Mutations in a minibinder directed at a DUF3291 domain-containing protein

The starting design is a 68-residue minibinder whose two helices, joined by a loop, lie against a helical stretch and neighbouring strands of a DUF3291 domain-containing protein from Stappiaceae. All structures and effects on binding described here come from computation, not experiment.

Target: MARYHVSVTGLRLKSWFHVVLFWRHAMPSYNQAREAEGNVLTDVLKREGVHHTLTVWESETAMKRFLYRGAHRKAIKTFPRIATGTTWSYGSDEIPSWPEALAQLEKHGRTYTAPG

Starting design: ETERERERERLRERLEEEKEELKEIAEDFEEDLKENGNGENSKSIKTLLSFLKSDIEEVQEIIEALDA

The predicted pose of the binder on its target:
């Protein structure tokens, strides 16, 4: 059993006309993650026009309780319409650095967009 | 020609509105920072705020490009 469950994402807006809607969802989602039971770390990085989020959890179960509730549930419905993105999660015995998390995302990331 | 000028003005107006709305969101972040002024949470909020401010700057650059 890995000590932590790590989630790393990247989102690129389809148009700058979506930037307000992005932040209206991103801010509450960030606060929700930071305050969620079992969250160890919530961090962000903007790189080359991509908004990355790194969250580290005590368990996969803790992460799943966060994913489909509250502000993040609303964000999941909205972001695929305004952005393209990738996501990956994995078990780790250590809290990753940003280069390590981004390498995981690059190698294994799954594109997530709204169906259709 | 006049239609292109009207379209450009509508785009500029919309981007100005978005810039102001982003500034309002940034003010909310700054209020959260004051409430959590010390500790690990303030560092994370400062980082998020810096990227929001970077997006505000990018919107401003687009507005200036419309005027070029």
């Amino acid at each position: 059993m890995a000590r932590y469950h790590v989630s790393v994402t990247g989102l690129r807006l389809k148009s700058w006309f979506h930037v307000v809607l992005f932040w209206r969802h991103a801010m509450p989602s960030y606060n929700q993650a930071r305050e969620a039971e079992g969250n160890v770390l919530t961090d962000v990085l903007k790189r080359e026009g991509v908004h990355h989020t790194l969250t580290v959890w005590e368990s996969e179960t803790a992460m799943k309780r966060f994913l489909y509730r509250g502000a993040h549930r609303k964000a999941i419905k909205t972001f695929p319409r305004i952005a393209t993105g990738t996501t990956w999660s994995y078990g780790s015995d250590e809290i990753p650095s940003w280069p390590e998390a981004l390498a995981q995302l690059e190698k294994h990331g799954r594109t997530y967009t709204a169906p259709g | 020609e006049t239609e292109r000028e009207r379209e450009r003005e509508r785009l500029r107006e919309r981007l100005e509105e978005e810039k102001e709305e982003l500034k309002e969101i940034a003010e909310d972040f700054e209020e959260d920072l004051k409430e959590n002024g010390n500790g690990e949470n303030s560092k994370s909020i400062k980082t998020l705020l810096s990227f929001l401010k970077s997006d505000i700057e990018e919107v401003q650059e687009i507005i200036e490009a419309l005027d070029a």

The binder's first helix runs along target Phe17, Val20, Trp23, Arg24 and Met27, and its loop passes target Arg34. The second helix extends from target Tyr30, across Trp23 and the strand residues Val44 to Lys46, to Trp16. This design is the current lead until a variant improves on it.

The first variant combines Leu22→Met in the first helix with Leu48→Phe in the second, and predicted affinity falls. Leu22 rests on target Val19, Val20 and Trp23, and Leu48 on target Trp23, Tyr30 and Val44. Both replacements are hydrophobic but differently shaped and may fit less well, although the variant has no reliable pose to show this.

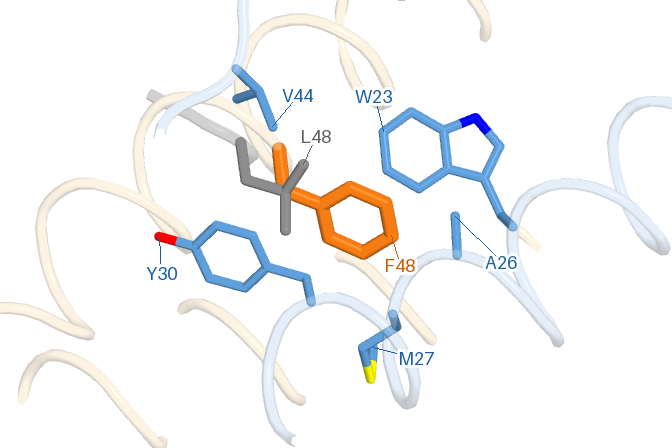
Leu48→Phe, laid onto the earlier pose, beside target Trp23, Tyr30 and Val44, with the old side chain gray, the new one orange and target residues blue. These views use one predicted model apiece and draw its polar contacts as dashes; the discussion ignores those that don't recur across predictions.

Phe51→Asp, in the second helix, leaves predicted affinity about the same. The phenylalanine covers target Trp23, Val44, Leu45 and Lys46. Aspartate keeps only Trp23 and Lys46 but hydrogen bonds to the Lys46 backbone, which may offset the lost packing. The mutation is not kept.

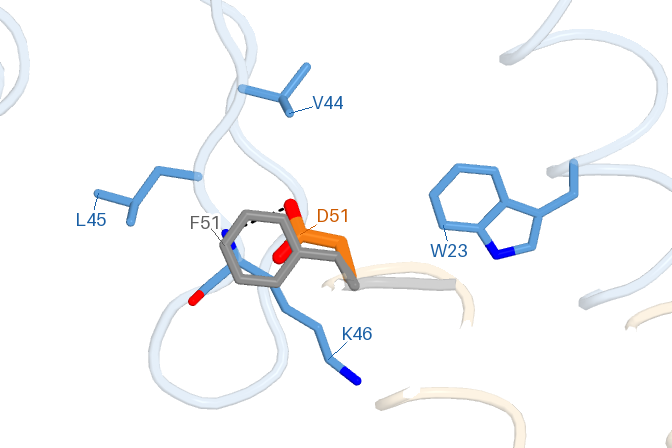
Phe51→Asp with target Trp23, Val44, Leu45 and Lys46.

With Asp55→Glu, predicted affinity falls. From the second helix, Asp55 hydrogen bonds to target Trp23 and His51, forms a salt bridge with Lys46 and lies against Trp16 and Val19. The variant cannot be placed with confidence, but since the charge is unchanged, the extra methylene probably pushes the carboxylate out of register with its partners.

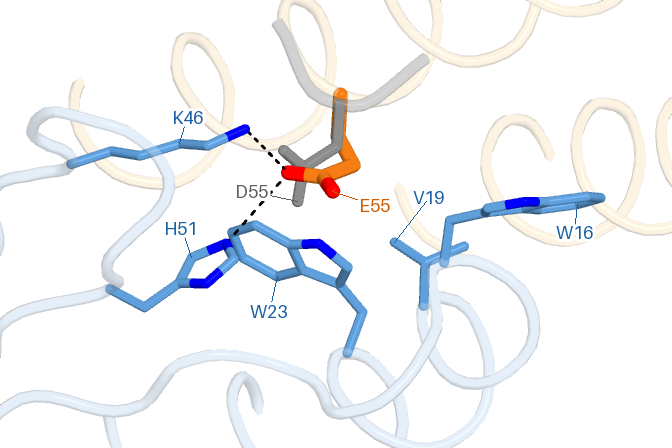
Asp55→Glu among target Trp16, Val19, Trp23, Lys46 and His51.

Leu52→Ser lowers predicted affinity, and the pose becomes uncertain. Leu52 contacts target Trp23 from the second helix. A small, polar serine would cover less of the indole ring and may also weaken the helix.

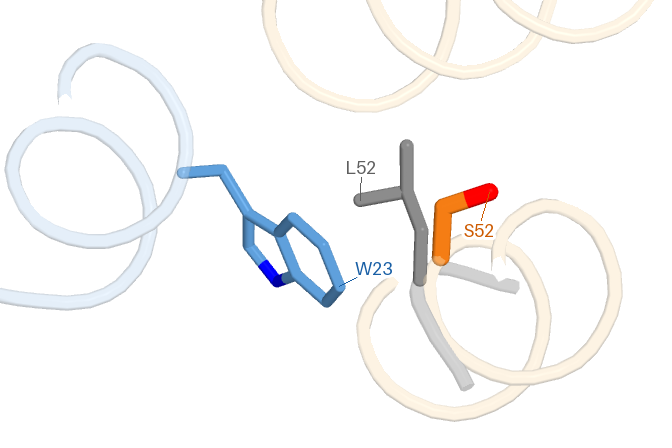
Leu52→Ser next to target Trp23.

When Leu22→Met is made alone, predicted affinity falls, again without a dependable pose. Branched leucine seems to suit target Val19, Val20 and Trp23 better than a longer, flexible chain does. This mutation could account for the first variant's decline, so the effect of Phe48 remains unknown.

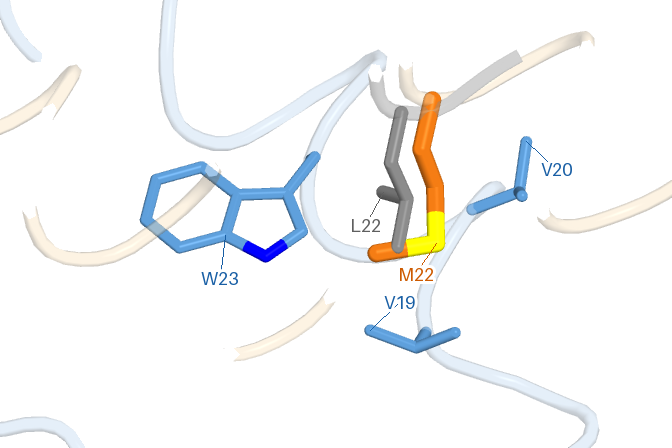
Leu22→Met with target Val19, Val20 and Trp23.

Pairing Glu18→Lys with Asp55→Glu brings a fall in predicted affinity. Glu18, in the first helix, lies on target Phe17 and Val20, and no trustworthy pose shows where the lysine goes. Because Glu55 is unfavorable by itself, little can be inferred about the charge reversal.

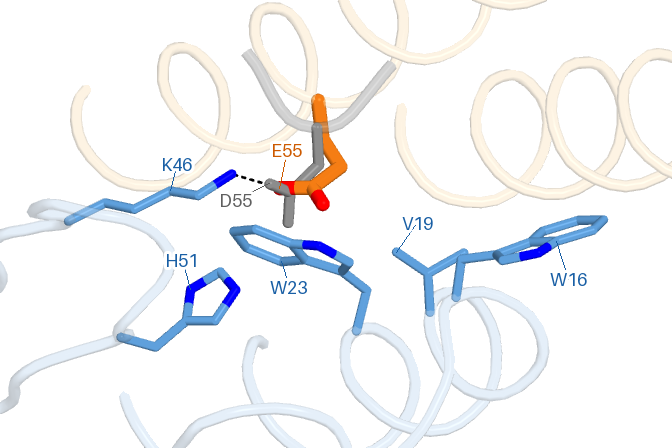
Asp55→Glu in the double mutant, with target Trp23, Lys46 and His51.

On Glu18→Asn, predicted affinity rises, and this variant becomes the current lead. Asparagine keeps the contact with target Val20 and gives up packing on Phe17, while binder Phe29 leaves target Trp23. These losses do not explain the gain, though a neutral amide may be easier than a carboxylate to hold against a nonpolar surface.

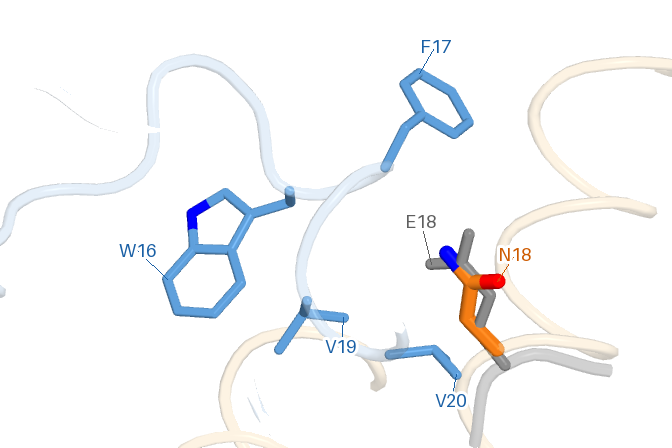
Glu18→Asn near target Phe17 and Val20.

Phe29→Met together with Phe51→Arg makes predicted affinity fall sharply, leaving no credible pose. In the current lead, Phe29 of the first helix touches target Met27, and Phe51 spans target Trp23 and the strand. Arginine would bring positive charge close to target Lys46, but either mutation could be responsible.

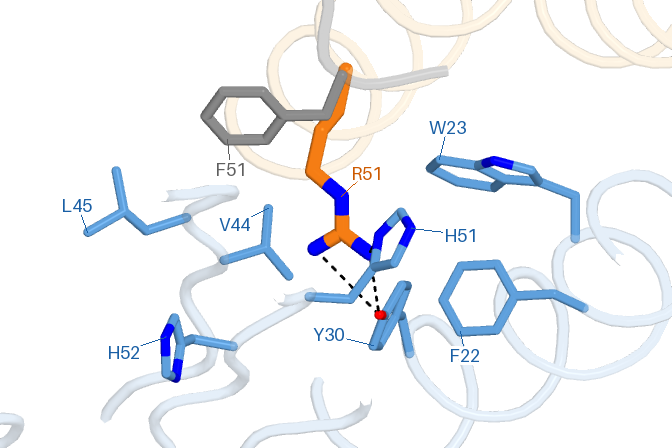
Phe51→Arg with target Trp23, Val44, Leu45 and His51.

For Leu22→His with Asp55→Arg, predicted affinity falls steeply. The pair puts a polar ring at the nonpolar site by target Val19, Val20 and Trp23, and a long cation where aspartate pairs with target Lys46. Both are plausible liabilities, but they are not tested separately and the pose is unresolved.

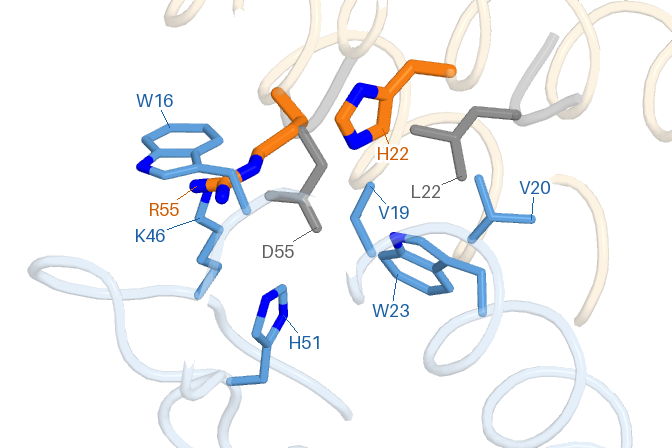
Leu22→His and Asp55→Arg with target Val19, Val20, Trp23, Lys46 and His51.

Asn41→Tyr, in the loop, has no appreciable effect on predicted affinity. Asparagine only grazes target Arg34 in the current lead, whereas the tyrosine lies against it. That contact evidently adds little here, and the lead is unchanged.

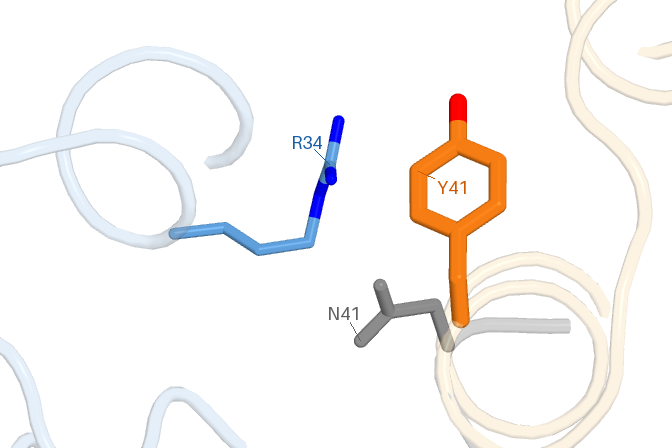
Asn41→Tyr beside target Arg34.

Phe51→Ile raises predicted affinity and joins Asn18 in the current lead. Isoleucine meets the same target residues as phenylalanine: Trp23, Val44, Leu45 and Lys46. The contacts therefore offer no explanation, but a compact hydrophobic side chain may sit more comfortably there. As with Asp51, the aromatic ring appears dispensable.

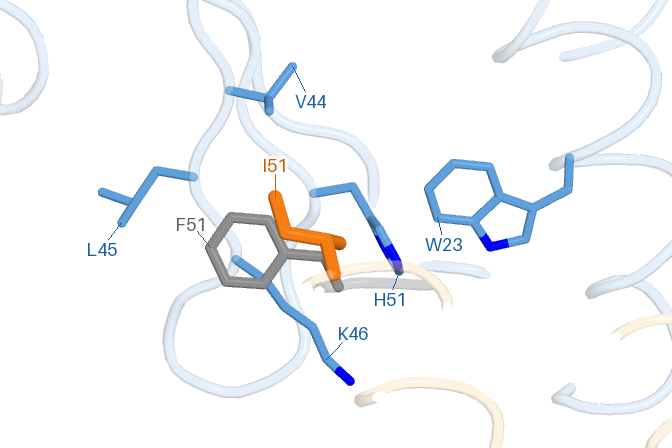
Phe51→Ile with target Trp23, Val44, Leu45 and Lys46.

Combining Leu11→Phe with Asp55→Phe produces a large fall in predicted affinity and no convincing pose. Leu11, early in the first helix, touches target Phe17. A phenyl ring at binder position 55 cannot reproduce the polar bonds to target Trp23, Lys46 and His51, making it the likelier cause, though Phe11 may contribute.

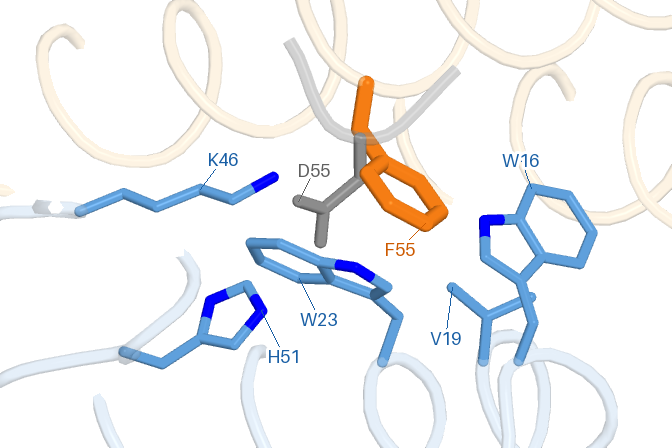
Asp55→Phe among target Trp16, Trp23, Lys46 and His51.

With the loop mutations Glu40→Lys and Asn41→Tyr, predicted affinity rises, and both enter the current lead. Glu40 has no persistent target contact, and Lys40 only brushes target Asn39 and Val40. Where Asn41 hydrogen bonds to target Arg34 in the preceding lead, Tyr41 bonds to the Arg34 backbone and to Asn39, and nestles against target Arg34, Leu41 and Thr42. Nearby, binder Ser44 gains a hydrogen bond to the target Thr42 backbone and contact with Asp43, and the backbone of binder Ile45 bonds to target Tyr30. The loop seems to seat more fully on the strand. Tyr41 made no difference in an earlier lead and Lys40 is not tested alone, so neither can take sole credit.

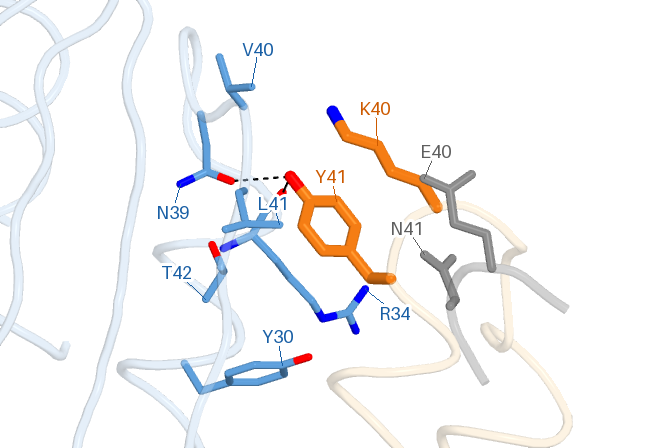
Glu40→Lys and Asn41→Tyr, with the old binder laid onto the new pose, near target Arg34, Asn39, Val40, Leu41 and Thr42.

Phe29→Met with Val59→Ala causes predicted affinity to fall markedly. Methionine keeps target Met27 and adds Trp23, while alanine, in the second helix, rests on target Trp16 where valine only skims Trp16 and Val19. Binder Leu15 and Asn18 also reach Trp16. However, binder Asn18 loses a hydrogen bond it now makes to the target Phe17 backbone, Ser54 loses one to target Lys46, and binder Ser44 leaves target Asp43. Shrinking two side chains may disturb how the helices pack, with the share of each unknown.

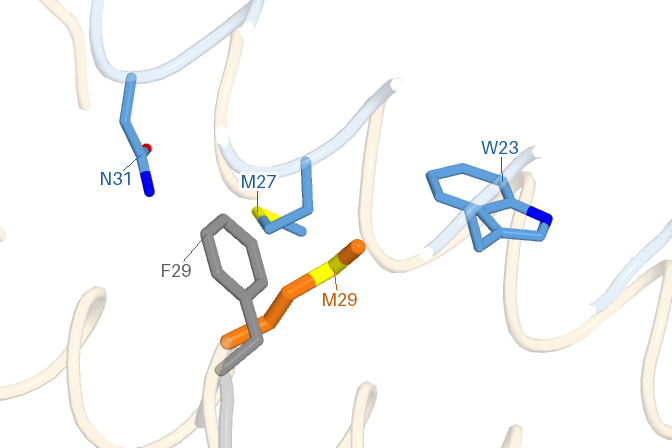
Phe29→Met with target Trp23, Met27 and Asn31.

After Ile62→Met, predicted affinity holds steady. Both side chains reach target Trp16 from near the end of the second helix, suggesting that this site accepts different hydrophobic shapes. Ile62 is retained.

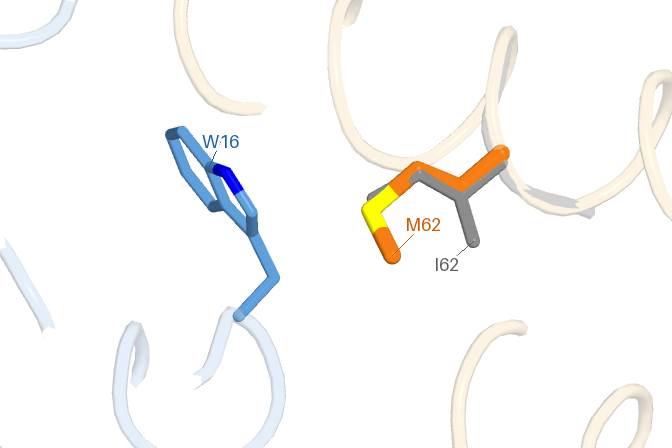
Ile62→Met beside target Trp16.

Thr2→Ser leaves predicted affinity essentially unchanged and is not adopted. Neither residue, at the start of the first helix, has a lasting contact with the target. Binder Ser44 loses its contact with target Asp43, at no evident cost.

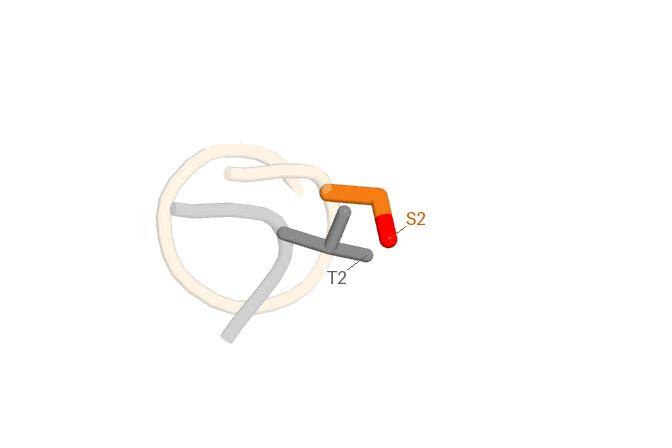
Thr2→Ser, with no target residue close enough to be drawn.

With Ile62→Gly, predicted affinity falls substantially. Glycine gives up the packing on target Trp16, and binder Asn18 loses its bond to the target Phe17 backbone. Given that methionine is tolerated, the position probably needs hydrophobic bulk, and glycine may also fray the helix.

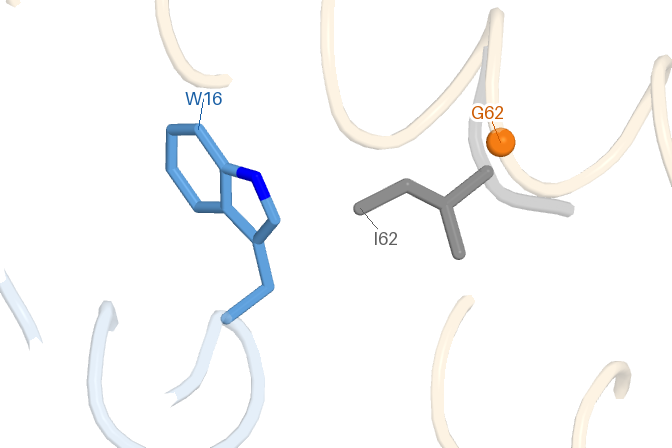
Ile62→Gly beside target Trp16.

The best design overall carries Glu18→Asn, Glu40→Lys, Asn41→Tyr and Phe51→Ile. Its predicted affinity is far above that of the starting design, and its interface is modelled with confidence.

Final design: ETERERERERLRERLEENKEELKEIAEDFEEDLKENGNGKYSKSIKTLLSILKSDIEEVQEIIEALDA

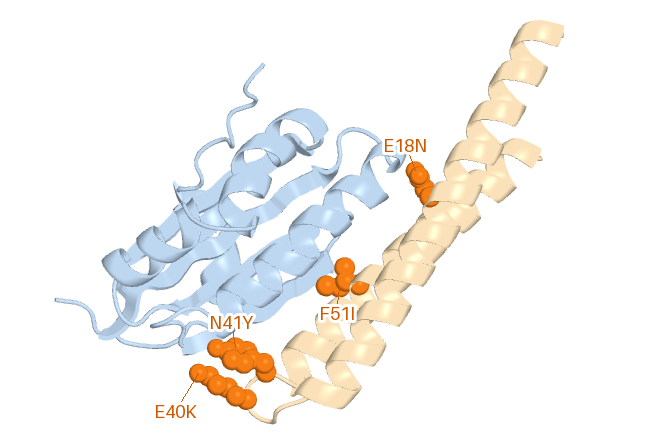
The whole final complex, with the target pale blue, the binder pale orange and the side chains that differ from the start as orange spheres.

Against this target, the predictions favor a binder that surrounds target Trp23 with aliphatic side chains, namely leucines at binder positions 22, 48 and 52 and isoleucine at 51. Beside them, they favor aspartate at 55, whose short carboxylate side chain engages target Trp23, Lys46 and His51. Toward the edges, they prefer a small neutral amide at binder position 18 near target Phe17 and Val20, a sizeable hydrophobic residue at 62 on target Trp16, and Lys40 with Tyr41 in the loop facing target Arg34 and Asn39 to Thr42. They argue against lengthening Asp55, putting methionine at 22, or shrinking 52 to serine or 62 to glycine. Binder Phe29 and Val59 are also best left in place, although that evidence comes only from paired mutations.